# A nanobody against a Bacteroidota four-helix bundle protein

The nanobody covers a mostly helical surface of its target, a four-helix bundle protein from Bacteroidota. The site takes in the N-terminus, a patch of aromatic and aliphatic side chains, a short loop and the end of the last helix. All structures and outcomes described here are computed, and none has been measured.

Target sequence: MEKIEFIKQFKNRTKKLSVDIILMYNTLKKTEATKVIGYQIIKSATSTAANYRASCISRSKKEFYSKISITVEEADETVFWLEILRDSELASRKIIDPLLKEAEEIVKVVSKARKNTSFD

Starting nanobody: DVQLVESGGGLVQAGGSLRLSCAASGFIDSQDAMYWGRQAPGKGREWVSFIWELFDYTAYASSVKGRFTISRDNAKNTLYLQMNNLKPEDTALYYCAKSWGVISDEIDSWGQGTQVTVSS

Co-folded model of the target and the binder:
């Protein structure tokens, strides 16, 4: 009910970020720099979504912790690459700022879940 | 499975406040979600509030949002519902419930309920 609704909404949220990042990349001038960064950020964003989904079907606390930890790492890497695009001015701040805010919020959510997972 | 026992119900005038407690017989894991539900005379059960410590997430039915607050005290294995600005429409048997694990919205424990009666 509310638990499943939260899980569904957050799956959609991470997937939407991945899609929005792909769409953002499609608007960039294609240089060696933007191609390298584009590969990295698309990989980390889609890995965030995939590992979050995997954490939701975990069969143990240890498995959940492992998957959510990867999710945290990939989400944080996505934040990093967005900052690189913003600070290098390879993408406009108008496009980057909402993506960066969303990626940072995703990091906060999955970091709480990792922190709150305890092993007896 | 844990046993859940509600207390703190009673008769209160409209505009008043009550705090309900739900004592658990054992540890409630952060991956398990906790609910408050209610059933008014001659009506079906409805959910009232939801807390999921794993994601530090709470949710409320629209009819109680802004008036009710759900919380947990893990040291006491107790769930609370602070009910403010009570209305006659809030008159019901209030019960707590627990779902297990990350992927299930199945309720594995129910309390017997505590009566709340709000007079005009």
């Amino acid at each position: 009910m509310e638990k499943i609704e939260f899980i569904k909404q957050f799956k959609n949220r991470t997937k939407k970020l991945s899609v929005d990042i792909i769409l953002m990349y499609n608007t960039l001038k294609k240089t060696e720099a933007t191609k390298v960064i584009g590969y990295q950020i698309i990989k980390s964003a889609t890995s965030t979504a995939a590992n979050y989904r995997a954490s939701c079907i975990s069969r143990s606390k240890k498995e959940f912790y492992s998957k959510i930890s990867i999710t945290v790492e990939e989400a944080d890497e996505t934040v990093f690459w967005l900052e690189i695009l913003r600070d290098s001015e390879l993408a406009s701040r108008k496009i980057i700022d909402p993506l960066l805010k969303e990626a940072e919020e995703i990091v906060k959510v999955v970091s709480k879940a990792r922190k709150n997972t305890s092993f007896d | 499975d844990v046993q859940l026992v509600e207390s703190g119900g009673g008769l209160v005038q409209a505009g008043g406040s009550l705090r309900l407690s739900c004592a658990a017989s054992g540890f409630i894991d952060s991956q398990d979600a906790m609910y408050w539900g209610r059933q008014a005379p001659g009506k079906g059960r409805e959910w009232v509030s939801f807390i999921w410590e794993l994601f530090d997430y709470t949710a409320y039915a629209s009819s109680v949002k802004g008036r009710f607050t759900i919380s947990r005290d893990n040291a006491k294995n107790t769930l609370y519902l602070q009910m403010n600005n009570l209305k006659p429409e809030d008159t019901a048997l209030y019960y707590c419930a627990k779902s297990w694990g990350v992927i299930s919205d199945e309720i594995d424990s129910w309390g017997q309920g505590t009566q709340v009666t709000v007079s005009s």

Numbering is sequential along each chain, with no antibody scheme applied. Each design adds substitutions to the working design, the best one up to that point.

## The CDR1 edge and the CDR2 aromatics

With serine 30 to threonine, the binder is predicted to hold the target about as firmly. Either side chain at this CDR1 position hydrogen-bonds to the backbone of target Asn116, consistent with their shared hydroxyl. Ser30 stays.

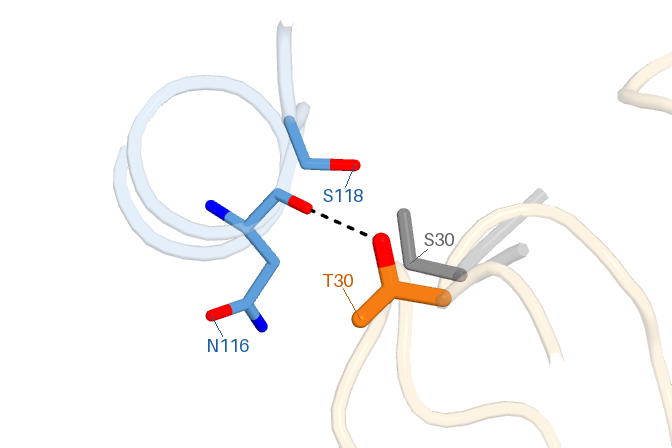
Serine 30 to threonine beside target Asn116 and Ser118, with the old side chain gray, the new one orange and target residues blue. Each close-up shows one of several predicted models, with close polar atoms joined by dashes; only those that persist from model to model count as bonds in the text.

Compared with the working design, the binder carrying tryptophan 52 to aspartate, isoleucine 103 to threonine and serine 104 to glycine shows a large loss of predicted affinity. Originally, Trp52 in CDR2 lies against target Lys3, Phe6 and Ile7. In CDR3, Ile103 meets target Cys56 and Ile57, and the Ser104 backbone hydrogen-bonds to target Lys3. The variant cannot be placed reliably, so lost hydrophobic packing is only a plausible cause. It is discarded.

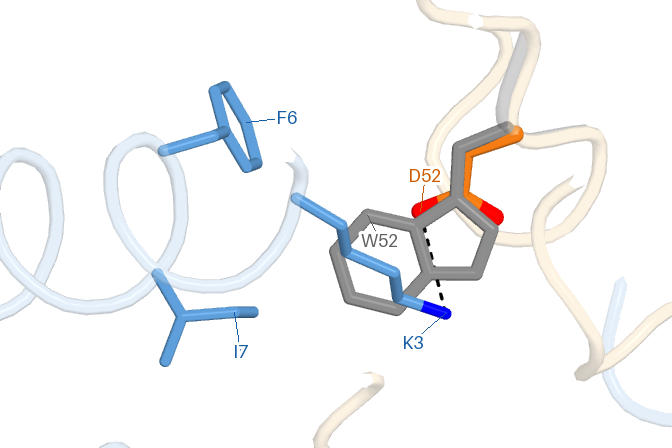
Tryptophan 52 to aspartate, with target Lys3, Phe6 and Ile7.

Swapped into the working design, phenylalanine 55 to valine and serine 99 to isoleucine severely impair modelled binding. The Phe55 ring in CDR2 ordinarily rests among target Phe6, Tyr52, Val109 and Ala113, while Ser99 in CDR3 hydrogen-bonds to target Lys3. Valine may be too short, and isoleucine lacks a hydroxyl, but no dependable structure emerges to check either idea. Neither is kept.

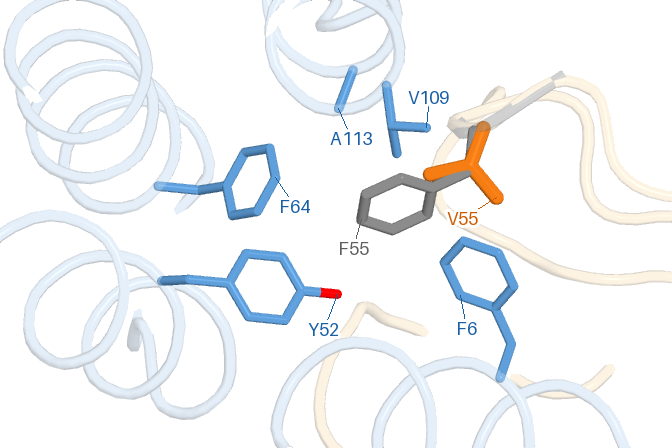
Phenylalanine 55 to valine, with target Phe6, Tyr52, Phe64, Val109 and Ala113.

## CDR3 and the surface around target Phe64

With serine 104 to aspartate, the binder is expected to hold the target more firmly. The backbone hydrogen bond to target Lys3 persists, and binder Ser99 adds one from its own backbone. Binder Ser30 and Phe55 gain contact with target Asn116 and Ile7, respectively, while binder Ile103 leaves target Cys56. The carboxylate forms no salt bridge, so its benefit may be indirect, perhaps through loop shape. Asp104 is carried forward.

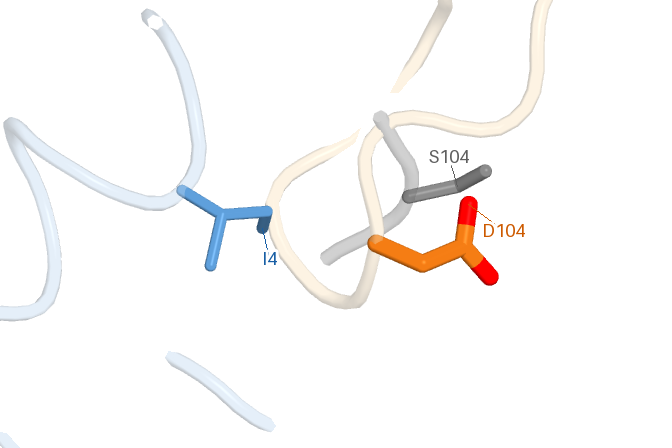
Serine 104 to aspartate, with target Ile4.

Relative to this working design, the binder carrying glutamine 31 to phenylalanine, valine 102 to methionine and isoleucine 103 to aspartate gains predicted affinity. Where Gln31 only grazes target Lys61 and Phe64, Phe31 packs against both and against target Thr117. Met102 retains valine's contacts with target Cys56 and Phe64 and extends to Ile7. Asp103, however, gives up packing against target Ile57 and Arg59. Added nonpolar contact at 31 and 102 probably outweighs that loss, and all three substitutions are adopted.

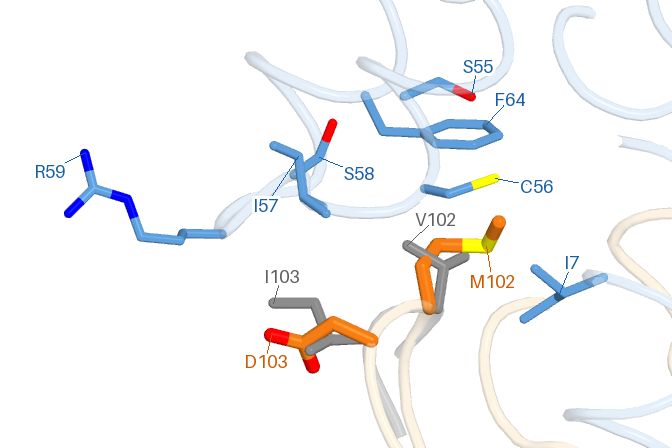
Valine 102 to methionine and isoleucine 103 to aspartate, with target Ile7, Ser55 through Arg59, and Phe64.

Introduced together into CDR1, aspartate 29 to glutamate and phenylalanine 31 to tyrosine impair computed binding. Glu29 preserves the salt bridge to target Lys61, but Tyr31 loses target Thr117. Binder Ser30 also releases target Asn116, and binder Trp100 leaves target Lys61. These modest enlargements may shift the loop, though their effects cannot be separated. Both are dropped.

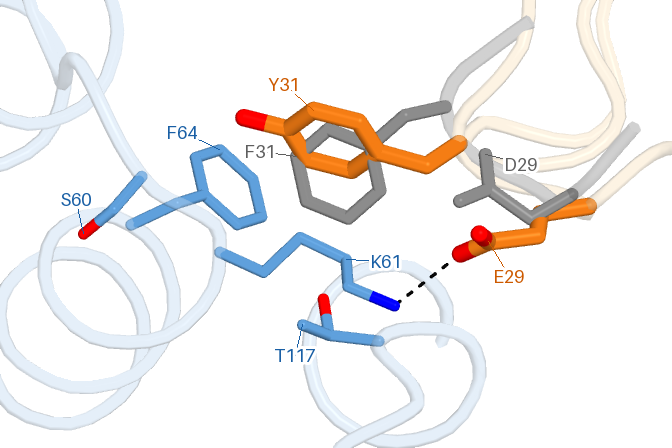
Phenylalanine 31 to tyrosine and aspartate 29 to glutamate, with target Ser60, Lys61, Phe64 and Thr117.

With tyrosine 35 to arginine and leucine 54 to valine, the binder is predicted to hold the target far less firmly. Tyr35 in CDR1 touches target Met1 and hydrogen-bonds to the target Lys3 backbone, whereas arginine hardly engages either. In CDR2, Val54 keeps target Phe64 and its backbone bond to Asn116, but no longer packs against target Ala113 or Asn116. The fit appears to loosen in both regions, and the working design stands.

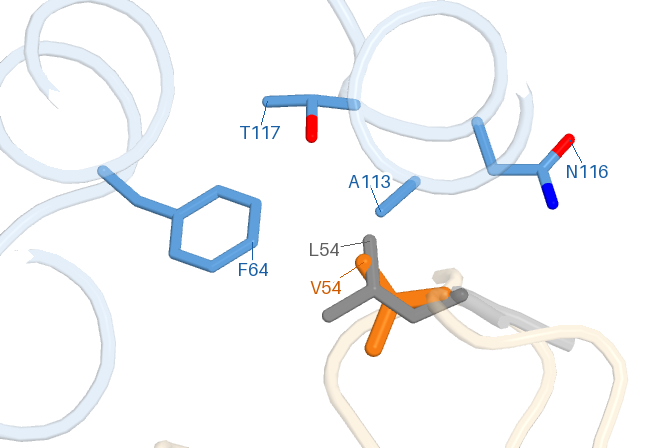
Leucine 54 to valine, with target Phe64, Ala113, Asn116 and Thr117.

## Around target Lys61 and the neighbouring loop

Against the working design, the binder carrying aspartate 29 to tyrosine, aspartate 56 to glycine and isoleucine 107 to leucine shows a loss of modelled affinity. The salt bridges from Asp29 to target Lys61 and from Asp56 in CDR2 to target Lys112 disappear, as does the contact of CDR3 residue 107 with target Met1. Tyr29 and its neighbours engage target Asp120 instead, apparently without making up the difference. None is retained.

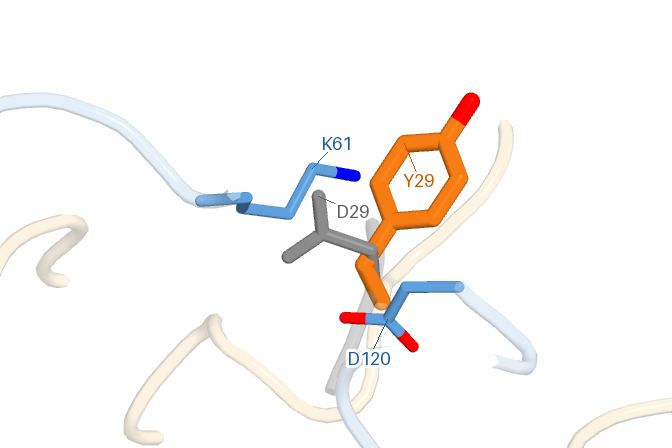
Aspartate 29 to tyrosine, with target Lys61 and Asp120.

Placed in the working design, phenylalanine 27 to glutamate and aspartate 103 to isoleucine boost predicted binding. Asp103 merely brushes the target, while the restored isoleucine lies along target Ile57, Ser58 and Arg59. Position 27 in CDR1 goes from marginal contact with target Asp120 to no persistent contact. Renewed packing at 103 is the likelier explanation, although an effect of Glu27 cannot be excluded. Both are carried forward.

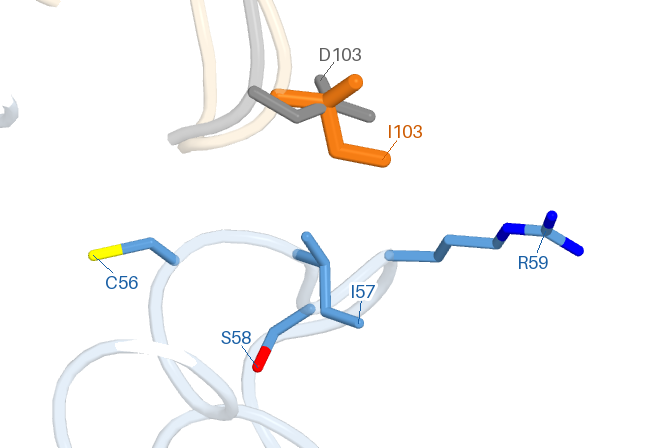
Aspartate 103 to isoleucine, with target Cys56, Ile57, Ser58 and Arg59.

With methionine 102 to phenylalanine, the binder is expected to grip the target less firmly. The ring reaches the same target residues, Ile7, Cys56 and Phe64, but binder Phe55 loses target Phe64 and binder Ile103 loses target Ser58. A flexible chain may fill this space with less disturbance to its neighbours than a rigid ring. Met102 stays.

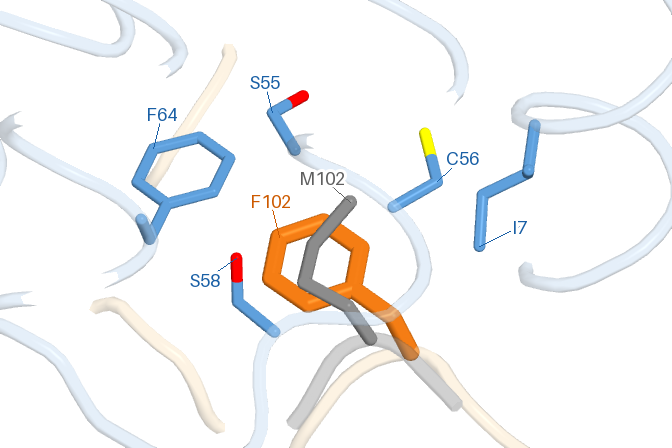
Methionine 102 to phenylalanine, with target Ile7, Ser55, Cys56, Ser58 and Phe64.

Compared with the working design, the binder carrying phenylalanine 31 to leucine, tyrosine 57 to alanine and aspartate 104 to asparagine shows a large drop in computed affinity. Leu31 keeps target Lys61 but loses Phe64 and Thr117, and the salt bridge from binder Asp29 breaks. Ala57 in CDR2 still touches target Phe6, and Asn104 keeps the backbone bond to target Lys3. Reduced aromatic surface and lost charge could both contribute. The design is set aside.

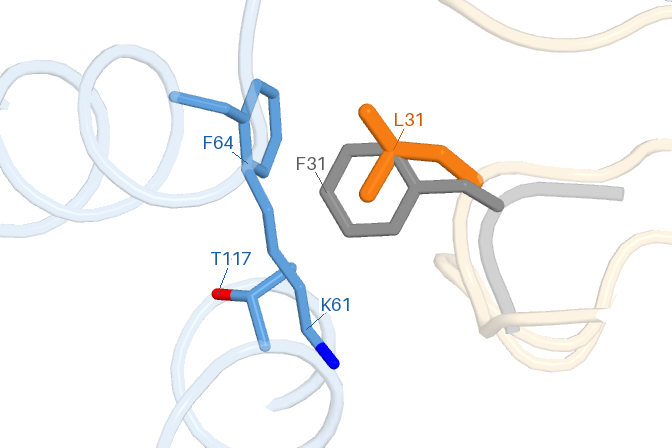
Phenylalanine 31 to leucine, with target Lys61, Phe64 and Thr117.

## The target's chain ends and the rim of the site

Swapped into the working design, phenylalanine 50 to leucine leaves predicted binding essentially unaltered. This CDR2 residue still packs against target Glu2 and Lys3 while giving up Met1, which suggests that the ring's extra reach matters little. Phe50 is retained.

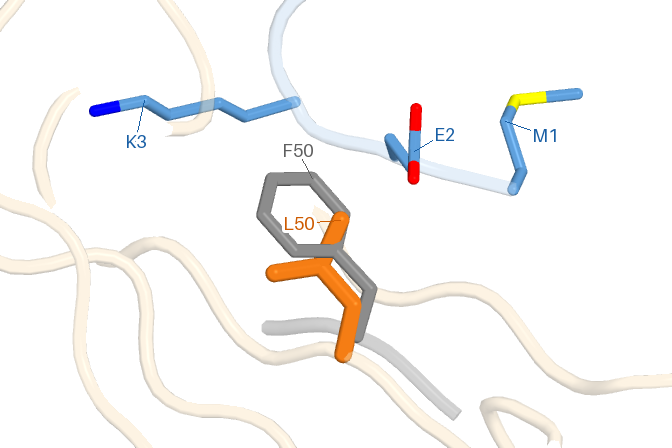
Phenylalanine 50 to leucine, with target Met1, Glu2 and Lys3.

With serine 30 to tyrosine, the modelled binder holds the target less firmly. Tyrosine touches target Asn116 but loses the hydrogen bond to its backbone, and packing by binder Leu54 and Trp100 also diminishes. Since serine and threonine both make that bond, the position seems to suit a hydroxyl close to the main chain. Ser30 remains.

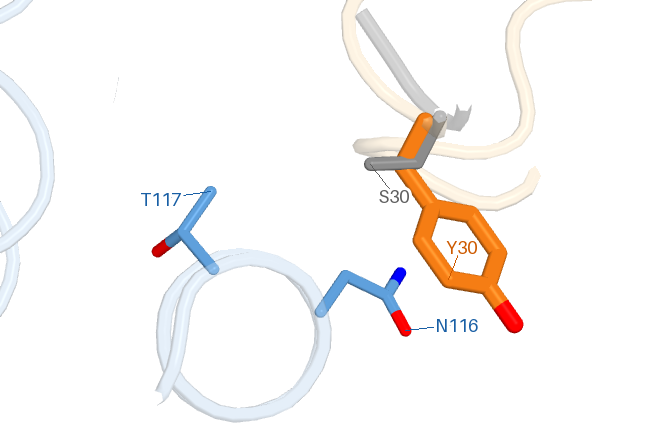
Serine 30 to tyrosine, with target Asn116 and Thr117.

Relative to the working design, the binder carrying leucine 54 to glutamate and tryptophan 100 to glutamate shows a steep loss of predicted affinity. Glu54 gains a hydrogen bond to target Thr117 but abandons target Phe64. In CDR3, Glu100 exchanges tryptophan's packing against target Lys61 for a backbone bond to target Lys3. The new polar contacts seem a poor trade for hydrophobic cover, and neither substitution is kept.

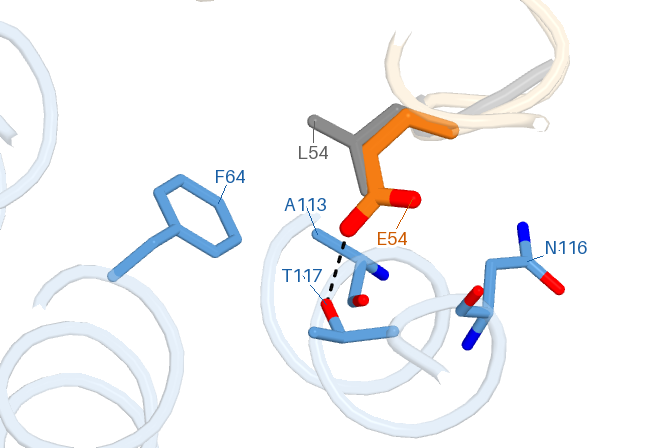
Leucine 54 to glutamate, with target Phe64, Ala113, Asn116 and Thr117.

Introduced together, leucine 54 to threonine, aspartate 56 to glutamate and aspartate 105 to valine greatly impair computed binding. Thr54 adds a backbone hydrogen bond with target Ala113 but stops packing against Asn116. Glu56 gains a salt bridge to target Lys115 and a hydrogen bond to target Asn116. Val105 in CDR3 removes a like charge near target Glu2 but loses target Lys3. Elsewhere, binder Phe55 leaves target Val109 and binder Trp100 leaves target Lys61. These mixed changes do not readily explain so large a decline. The design is discarded.

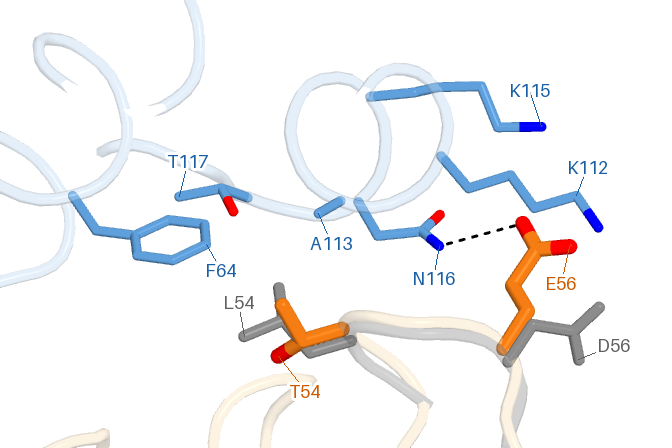
Leucine 54 to threonine and aspartate 56 to glutamate, with target Phe64, Lys112, Ala113, Lys115, Asn116 and Thr117.

With isoleucine 103 to leucine, the binder is predicted to hold the target about as firmly. Leucine covers target Ile57 and Arg59 and misses Ser58, so either aliphatic shape appears adequate. Ile103 stays.

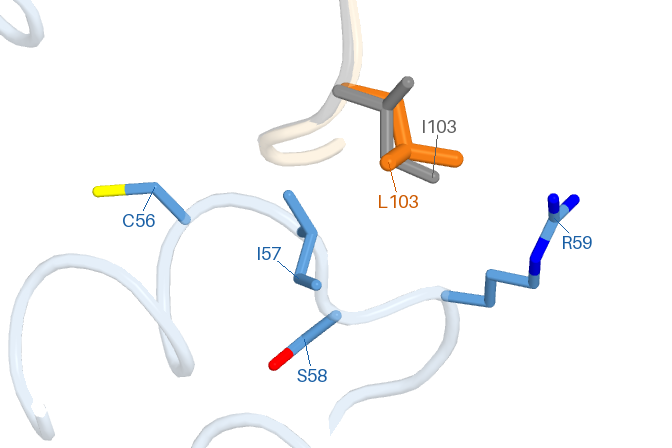
Isoleucine 103 to leucine, with target Cys56, Ile57, Ser58 and Arg59.

## The whole interface

The best design overall carries phenylalanine 27 to glutamate, glutamine 31 to phenylalanine, valine 102 to methionine and serine 104 to aspartate. It is predicted to bind far better than the starting nanobody, with a confidently modelled interface.

Final nanobody: DVQLVESGGGLVQAGGSLRLSCAASGEIDSFDAMYWGRQAPGKGREWVSFIWELFDYTAYASSVKGRFTISRDNAKNTLYLQMNNLKPEDTALYYCAKSWGMIDDEIDSWGQGTQVTVSS

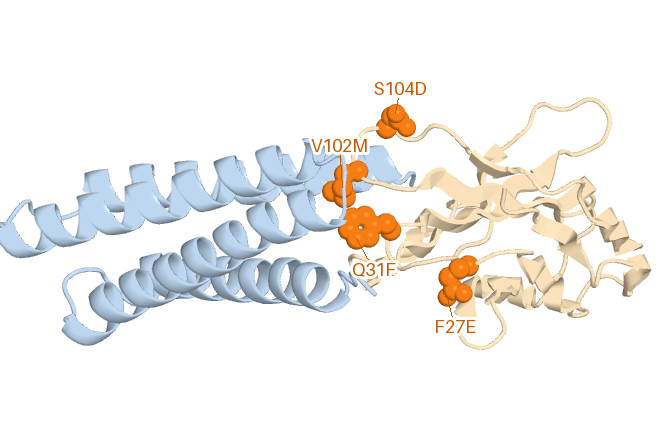
The final complex, with the target pale blue, the binder pale orange and side chains that differ from the start as orange spheres.

The predictions favor a hydrophobic centre in which binder Trp52, Leu54, Phe55 and Met102 cover target Phe6, Ile7, Phe64, Val109 and Ala113. Beside it, they favor phenylalanine at binder position 31 and isoleucine or leucine at 103, while position 50 accepts phenylalanine or leucine. The preferred polar residues on the binder are a small hydroxyl side chain at 30 for target Asn116, Asp29 opposite target Lys61, and Asp104 in a CDR3 loop that, along with Tyr35, hydrogen-bonds to target Lys3.

Single substitutions argue against tyrosine at binder position 30 and phenylalanine at 102. Combined substitutions, which cannot fix blame on one residue, argue against shrinking the central side chains or making them polar, and every design that replaces Leu54 is predicted to fare far worse. Above all, the predictions favor keeping nonpolar packing intact over trading it for extra hydrogen bonds or salt bridges.